# A minibinder on the helical surface of SigW

The binder, a 74-residue minibinder, covered a largely helical surface of the ECF RNA polymerase sigma factor SigW from Blautia. This surface ran from a hydrophobic patch bordered by polar side chains to a cluster of charged residues around a short loop.

Target sequence: MSEKKILKNIRSGQQESVEILIKKYYRDIYTYCFCRVEDRQAAQDLTQEVFLRFLQNLDSYEHTGKLKNYLYVTAGNLIKDHYRKRKEDVWEDEKIQQTADKLSAGTENISDRLTLQEIIRGLPELERELILLRYYQNLHLSEIARIVSMPVSTVRYRLKQAEISIKNKWEE

Starting binder sequence: GESLEERALRVLRELARERLMAEIKAGRFSNLEDMARRYGLPSPEEAARSYLESLDAPDVEEVVALVKKKRAAQ

Predicted starting complex, target first:
Amino acid sequence: MSEKKILKNIRSGQQESVEILIKKYYRDIYTYCFCRVEDRQAAQDLTQEVFLRFLQNLDSYEHTGKLKNYLYVTAGNLIKDHYRKRKEDVWEDEKIQQTADKLSAGTENISDRLTLQEIIRGLPELERELILLRYYQNLHLSEIARIVSMPVSTVRYRLKQAEISIKNKWEE
Amino acid sequence: GESLEERALRVLRELARERLMAEIKAGRFSNLEDMARRYGLPSPEEAARSYLESLDAPDVEEVVALVKKKRAAQ
């Protein structure tokens, strides 16, 4: 079902379409929130706030692009507020593991996969975030740029540098 | 009836519960161990109880028993 049809149905009062919308985007939004906070309860609370805030603003929402990108921007703003309170910036090991699995696709060597996980954990915060957004979330550069509040050209450059850094460390 | 927001919250809580259940059935407890440490709770079982209560889950004690059983099997 298209995003336009889901939104039209919700606006017309068809409440079951809310369930369709949430189930479509829940995993991506929760994973992003959990990746940014080291707290399952906080990640669930942030995810709930993302969807509830969207529904509260549904009447004023103009569908000019992908709904998922709007949800990610909302999540990013809520996470910034969470950061200001917690002063924490730790990635969850499971997400790093899944990203390493994606980056090592086509290899049967478990040792290579574990090594790649350690390299990703050791990246500076921004570079780690860019790698996770690109390869775990499968976002385009323009979407990533919006989420991290940086120009697309800067995202492209920093992402390329992160990829080079990973490659160099893995070949050591 | 149930408002749009109430339905959304119910669906979100159900999905959170399902995610926890999948981890428990797979024998993965690191997130519950981290929750227990973070919130000063005595065990992953107590972390599971606290989390499920926050979701208004209908089967809190059944899931807590499953956590205990699965951890003992390791």

In the starting design, binder helix 1 laid L4, V11, L12 and L15 along a strip that included target V18, I22, Y26 and F51. Binder helices 2 and 3 met the region from target E38 to Q41. All structures and outcomes here were computed, and none was measured in an assay. Each trial made one replacement in the reference, meaning the best design up to that point.

## Helix 2 and the amino-terminal edge

In trial 1, the predicted effect of Y39→K on affinity was strongly beneficial. Binder Y39, in helix 2, had formed a hydrogen bond with target D39, whereas the lysine bonded to target Q41. Binder R19 also ceased to lie near the like-charged target R40, and binder N31 eased away from that arginine. The flexible lysine may have suited this polar region better, and reduced repulsion may have contributed. The variant became the reference.

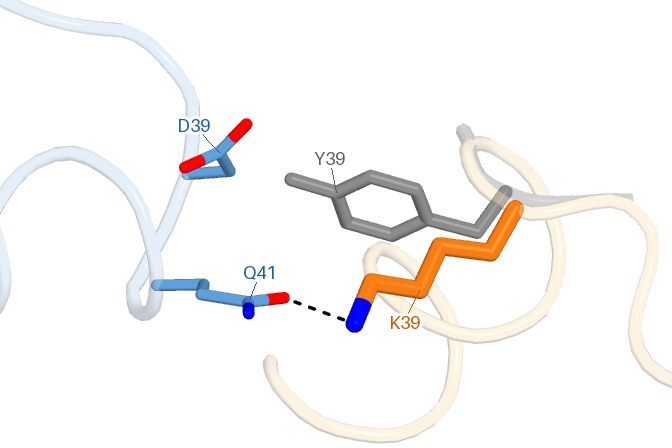
Y39→K with target D39 and Q41, showing the old side chain in gray, the new one in orange and target residues in blue. Dashes in these pictures mark polar contacts in a single prediction; some don't hold up in repeat predictions, and the text doesn't count them.

In trial 2, the sequence containing E5→M was predicted to bind more loosely. Binder E5, early in helix 1, had rested against target L52, and methionine extended this contact to target L55 and Q56. Binder L4 exchanged target Q15 for L55, while binder L12 reached target L52. Broader hydrophobic contact thus brought no benefit, perhaps because it drew the start of the helix away from target Q15. E5 was retained.

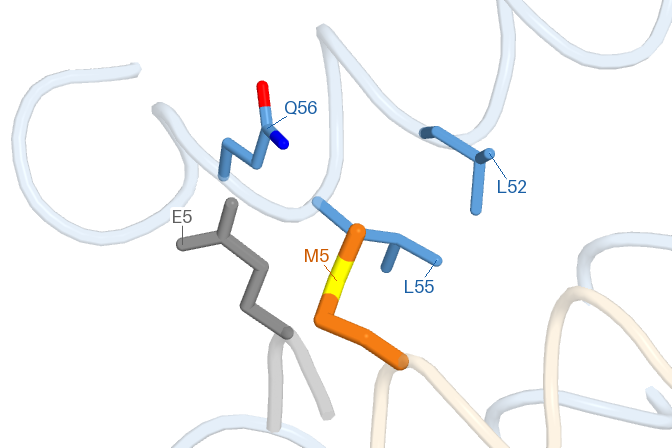
E5→M with target L52, L55 and Q56.

Trial 3, N31→V, gave much lower modelled affinity than the reference. The asparagine in helix 2 had only grazed target F34 and R40. Valine pressed against R40, but that arginine lost its salt bridge to binder E23 and again lay near binder R19. Binder R38 also lost its packing against target E38. A nonpolar contact appeared to have been gained at the expense of a favorable charge arrangement, and the replacement was dropped.

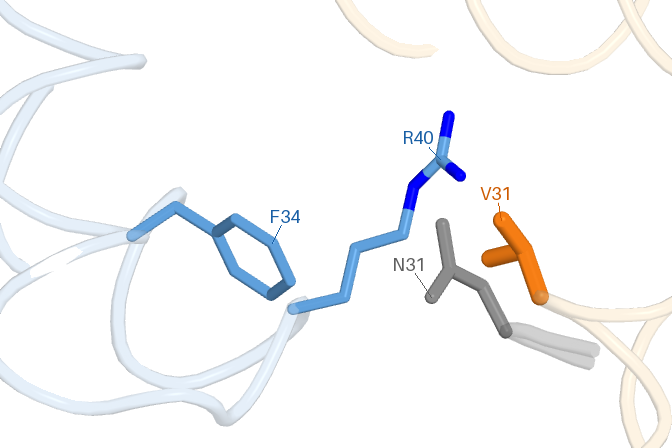
N31→V with target F34 and R40.

In trial 4, S3→Y was computed to be a strongly affinity-reducing change. Binder S3, in the loop before helix 1, had made only marginal contact with target Q15. The variant could not be placed reliably on the target, so its contacts offered no explanation. Serine often caps the start of a helix, a role tyrosine fills poorly, but this remained conjecture. S3 stayed.

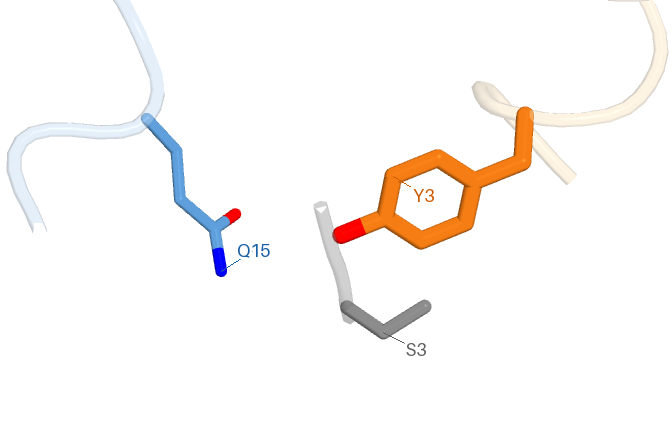
S3→Y near target Q15, with the variant superimposed on the earlier design's pose.

## Along helix 1

The reading for R13→K in trial 5 was a predicted gain in affinity. Both arginine and lysine at this helix 1 position lightly brushed target Q44 and Q48, and the positive charge was conserved. The only contact change was distant, where binder R38 stopped packing against target E38 while keeping its hydrogen bond to that residue's backbone. The contacts did not explain the gain. K13 joined K39 in the reference.

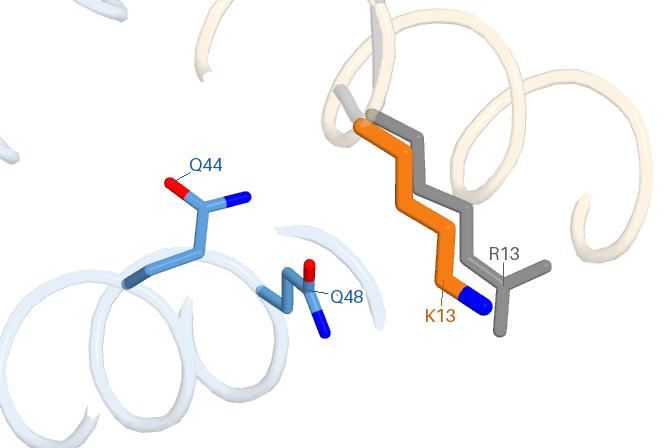
R13→K with target Q44 and Q48.

In trial 6, the computed effect of V11→I on affinity was strongly detrimental. Isoleucine lay against target E19 and I22, just as valine had. However, a salt bridge that the reference made between binder R7 and target E19 disappeared, while binder R38 regained its packing on target E38. The extra carbon may have crowded E19 out of position for pairing with the arginine. Valine was kept.

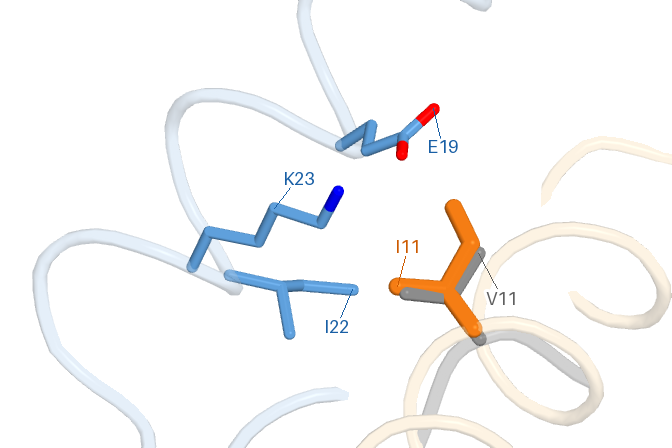
V11→I with target E19, I22 and K23.

The sequence containing R10→E, in trial 7, was expected to bind far more loosely. Neither residue at this helix 1 position held a stable contact with the target, so direct contacts did not account for the loss. One possibility was a longer-range electrostatic effect, since the replacement turned a positive charge into a negative one in the neighborhood of the acidic target E19. The reference was unchanged.

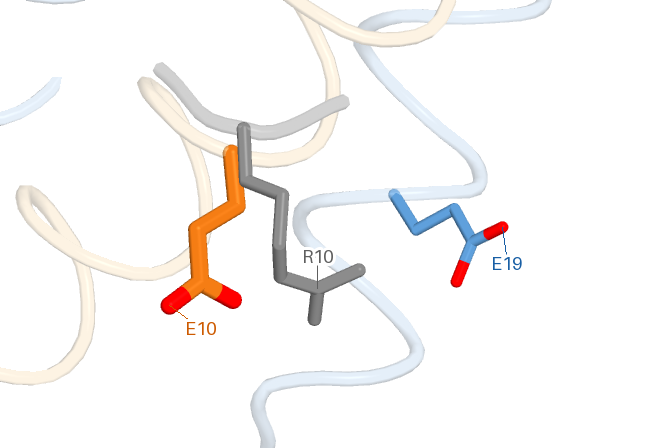
R10→E with target E19.

For L15→I in trial 8, predicted affinity was much lower than that of the reference. Binder L15 had spanned target K23 and Y26, but isoleucine reached only Y26. New contacts from binder L4, E5 and R19 to target I10, Q56 and Y26, respectively, did not compensate. Isoleucine branches closer to the backbone than leucine, which suggested that shape mattered here as well as hydrophobicity. L15 remained.

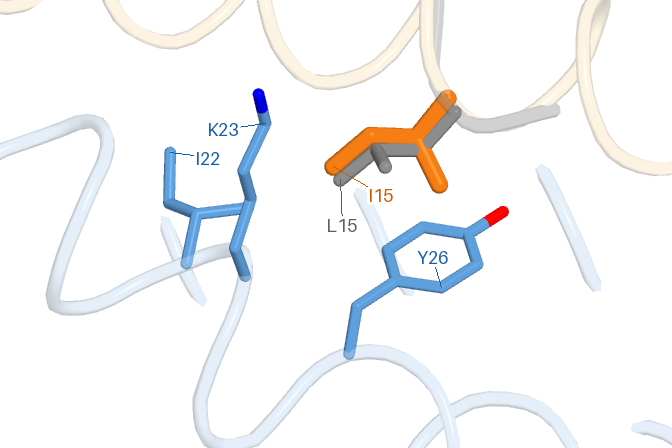
L15→I with target I22, K23 and Y26.

In trial 9, E23→N was modelled as sharply reducing affinity. Binder E23, late in helix 1, had formed a salt bridge with target R40, whereas the shorter, neutral asparagine found no lasting partner. The binder shifted, and its M35 and Y51 lost contact with R40, although its N31 gained contact there. Binder R19 also moved away from the like-charged target R27. The salt bridge probably helped hold R40 against the surrounding binder side chains, and E23 was retained.

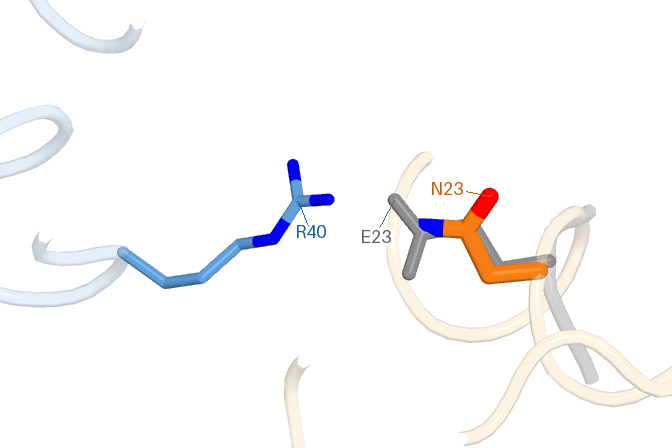
E23→N with target R40.

## Charged positions at either end of the interface

Trial 10, R7→L, pointed to a large loss in predicted affinity. Binder R7, in helix 1, had both leaned on target Q15 and paired with target E19. Leucine preserved the Q15 contact but had no charge with which to form the salt bridge. Packing at this polar border was apparently insufficient by itself, and the replacement was not adopted.

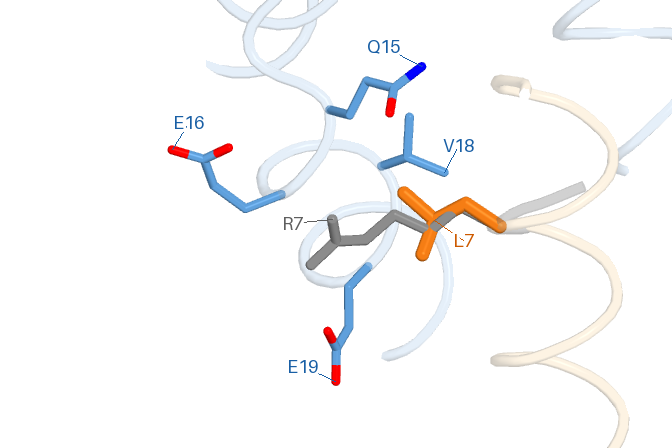
R7→L with target Q15, E16, V18 and E19.

In trial 11, the expected effect of R7→K on affinity was strongly detrimental. Lysine kept the positive charge, yet no dependable binding arrangement emerged, leaving the fate of the contacts with target Q15 and E19 unknown. Together with the leucine result, this suggested a need for the longer reach of arginine or its broad, hydrogen-bonding guanidinium group. R7 stayed in the reference.

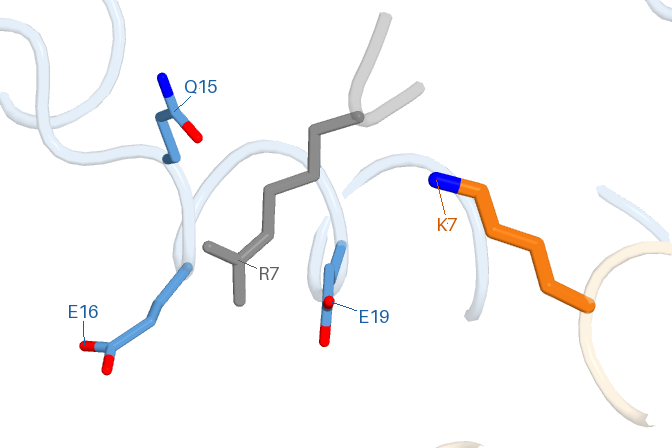
R7→K with target Q15, E16 and E19, the variant being overlaid on the earlier design's pose.

In trial 12, the sequence containing D34→S was computed to bind much more loosely. Binder D34, in helix 2, had only skimmed target E38. Serine made no persistent target contact, and the binder settled in a different position. So faint an original contact hardly explained the loss, although aspartate might have helped organize nearby binder side chains such as R38. The replacement was discarded.

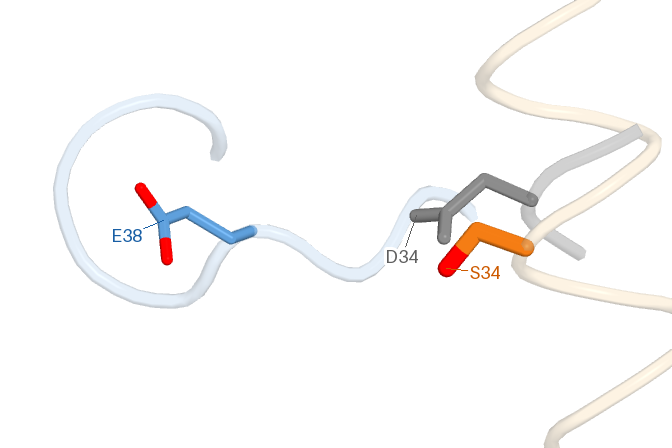
D34→S with target E38.

Variant R7→V, in trial 13, had far lower modelled affinity than the reference. Valine kept the contact with target Q15 and added one with target V18, but gave up the salt bridge to target E19. As with leucine, nonpolar contact did not appear to substitute for that pairing, and lysine had indicated that charge alone was also inadequate. Arginine was again kept.

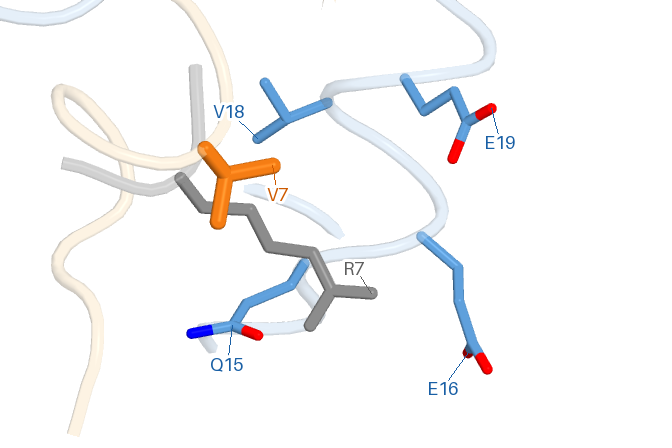
R7→V with target Q15, E16, V18 and E19.

In trial 14, R38→A was a strongly affinity-reducing change in the prediction. From helix 2, binder R38 had donated a hydrogen bond to the backbone of target E38 and lain against target D39. Alanine did neither, and binder N31 moved into contact with target R40. The long arginine probably tethered helix 2 to the target loop across a gap that a methyl group could not span. R38 was retained.

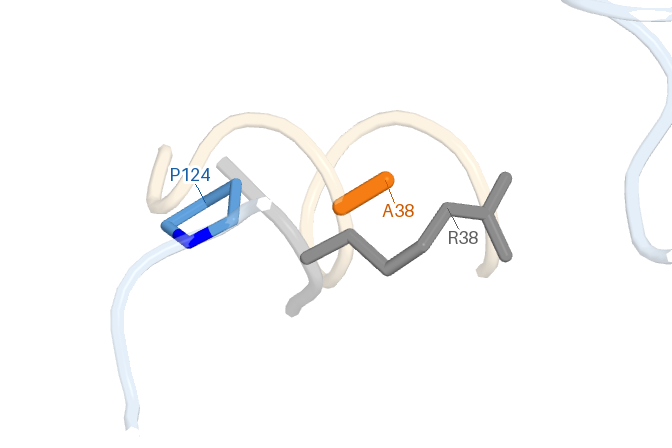
R38→A with target P124, showing the old binder superimposed on the new pose.

## Helix 3 and the amino terminus

The reading for L55→Y in trial 15 was a large loss in computed affinity. Binder L55, in helix 3, had sat just within reach of target Q44 and Q48, while tyrosine made no consistent contact. Binder L4 and V11 gained contacts with target I10 and K23, respectively, but binder R38 lost its hydrogen bond to the backbone of target E38. The bulky ring may have disturbed how the binder's helices sat together. The reference kept leucine.

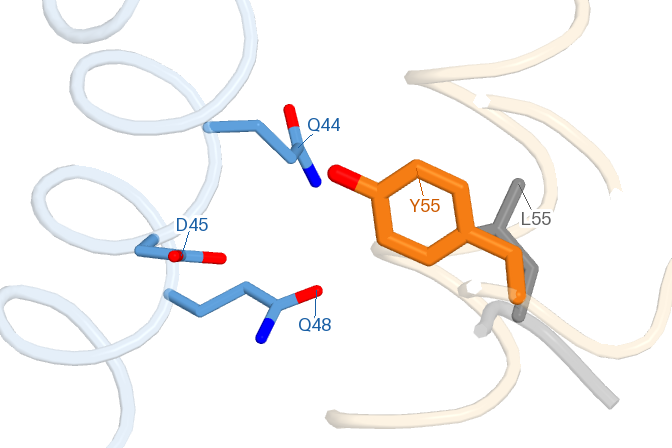
Binder replacement L55→Y with target Q44, D45 and Q48.

In trial 16, the predicted effect of E2→R on affinity was highly detrimental. Binder E2, in the opening loop, had made a backbone hydrogen bond to target Q15. Arginine had no stable target contact, while binder N31 gained one with target R40. Because the lost bond involved the backbone, the side chain probably acted indirectly, perhaps because a positive charge is less favorable near the start of a helix. E2 remained.

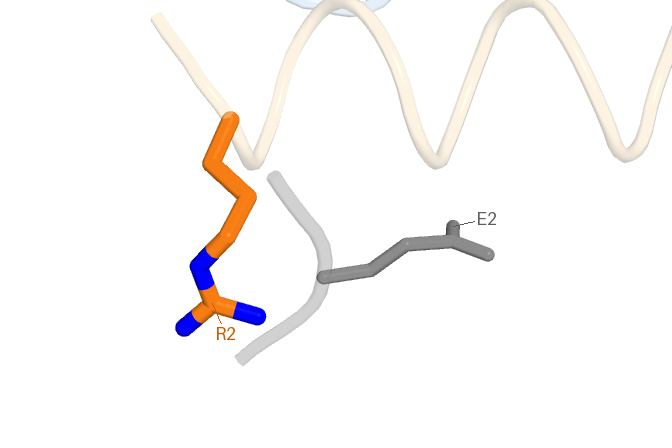
E2→R, with the old binder overlaid on the new pose and no target residue near enough to be drawn.

In trial 17, the sequence containing E5→A was predicted to bind far more loosely. Glutamate had rested on target L52, but the placement of the alanine variant was too uncertain for contacts to be compared. Since the longer methionine had also fared worse, though less severely, this helix 1 position may have benefited from both the length and the charge of glutamate. The replacement was not carried forward.

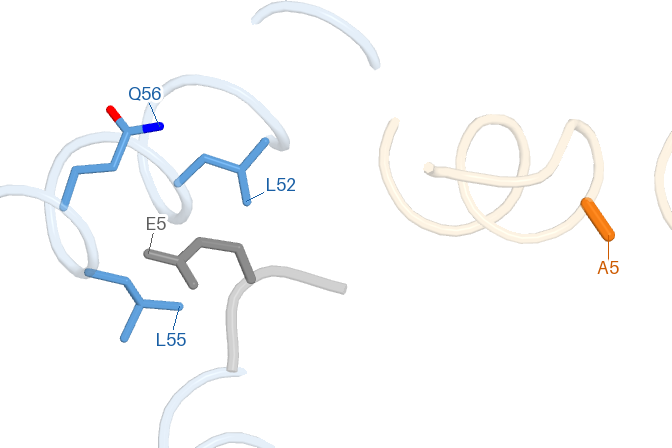
E5→A with target L52, L55 and Q56, the variant being superimposed on the earlier design's pose.

## The interface as a whole

The best design overall was Y39→K + R13→K. Its predicted affinity was far higher than that of the starting design, and its interface was modelled with confidence.

Final binder sequence: GESLEERALRVLKELARERLMAEIKAGRFSNLEDMARRKGLPSPEEAARSYLESLDAPDVEEVVALVKKKRAAQ

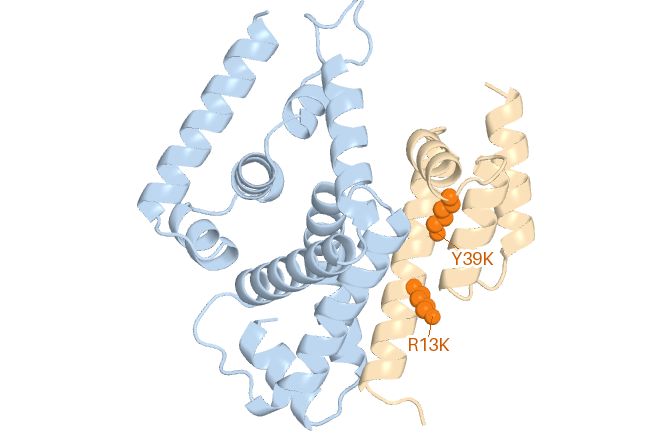
The whole final complex, with the target in pale blue, the binder in pale orange and the side chains of Y39→K + R13→K as orange spheres.

The predictions favored a closely fitted hydrophobic face on binder helix 1, with L4 against target V18, V11 against target I22, L12 against target I22, Y26 and F51, and L15 across target K23 and Y26. Binder L4 and L12 were never replaced, so their roles rested on contacts alone.

Around this face, the predictions favored long, charged binder side chains with specific partners: R7 for target E19, E23 for target R40, R38 for the backbone of target E38, and K39 for target Q41. Binder M35 and Y51 supplied packing around target R40. Lysine was preferred to arginine at binder position 13, for no evident structural reason.

The predictions disfavored isoleucine at binder positions 11 and 15, lysine or nonpolar residues at position 7, and added hydrophobic contact at positions 5 and 31. They also argued against shortening binder E5, E23, D34 or R38, reversing the charge of binder E2 or R10, and placing tyrosine at binder positions 3 or 55, even where the original residue scarcely met the target.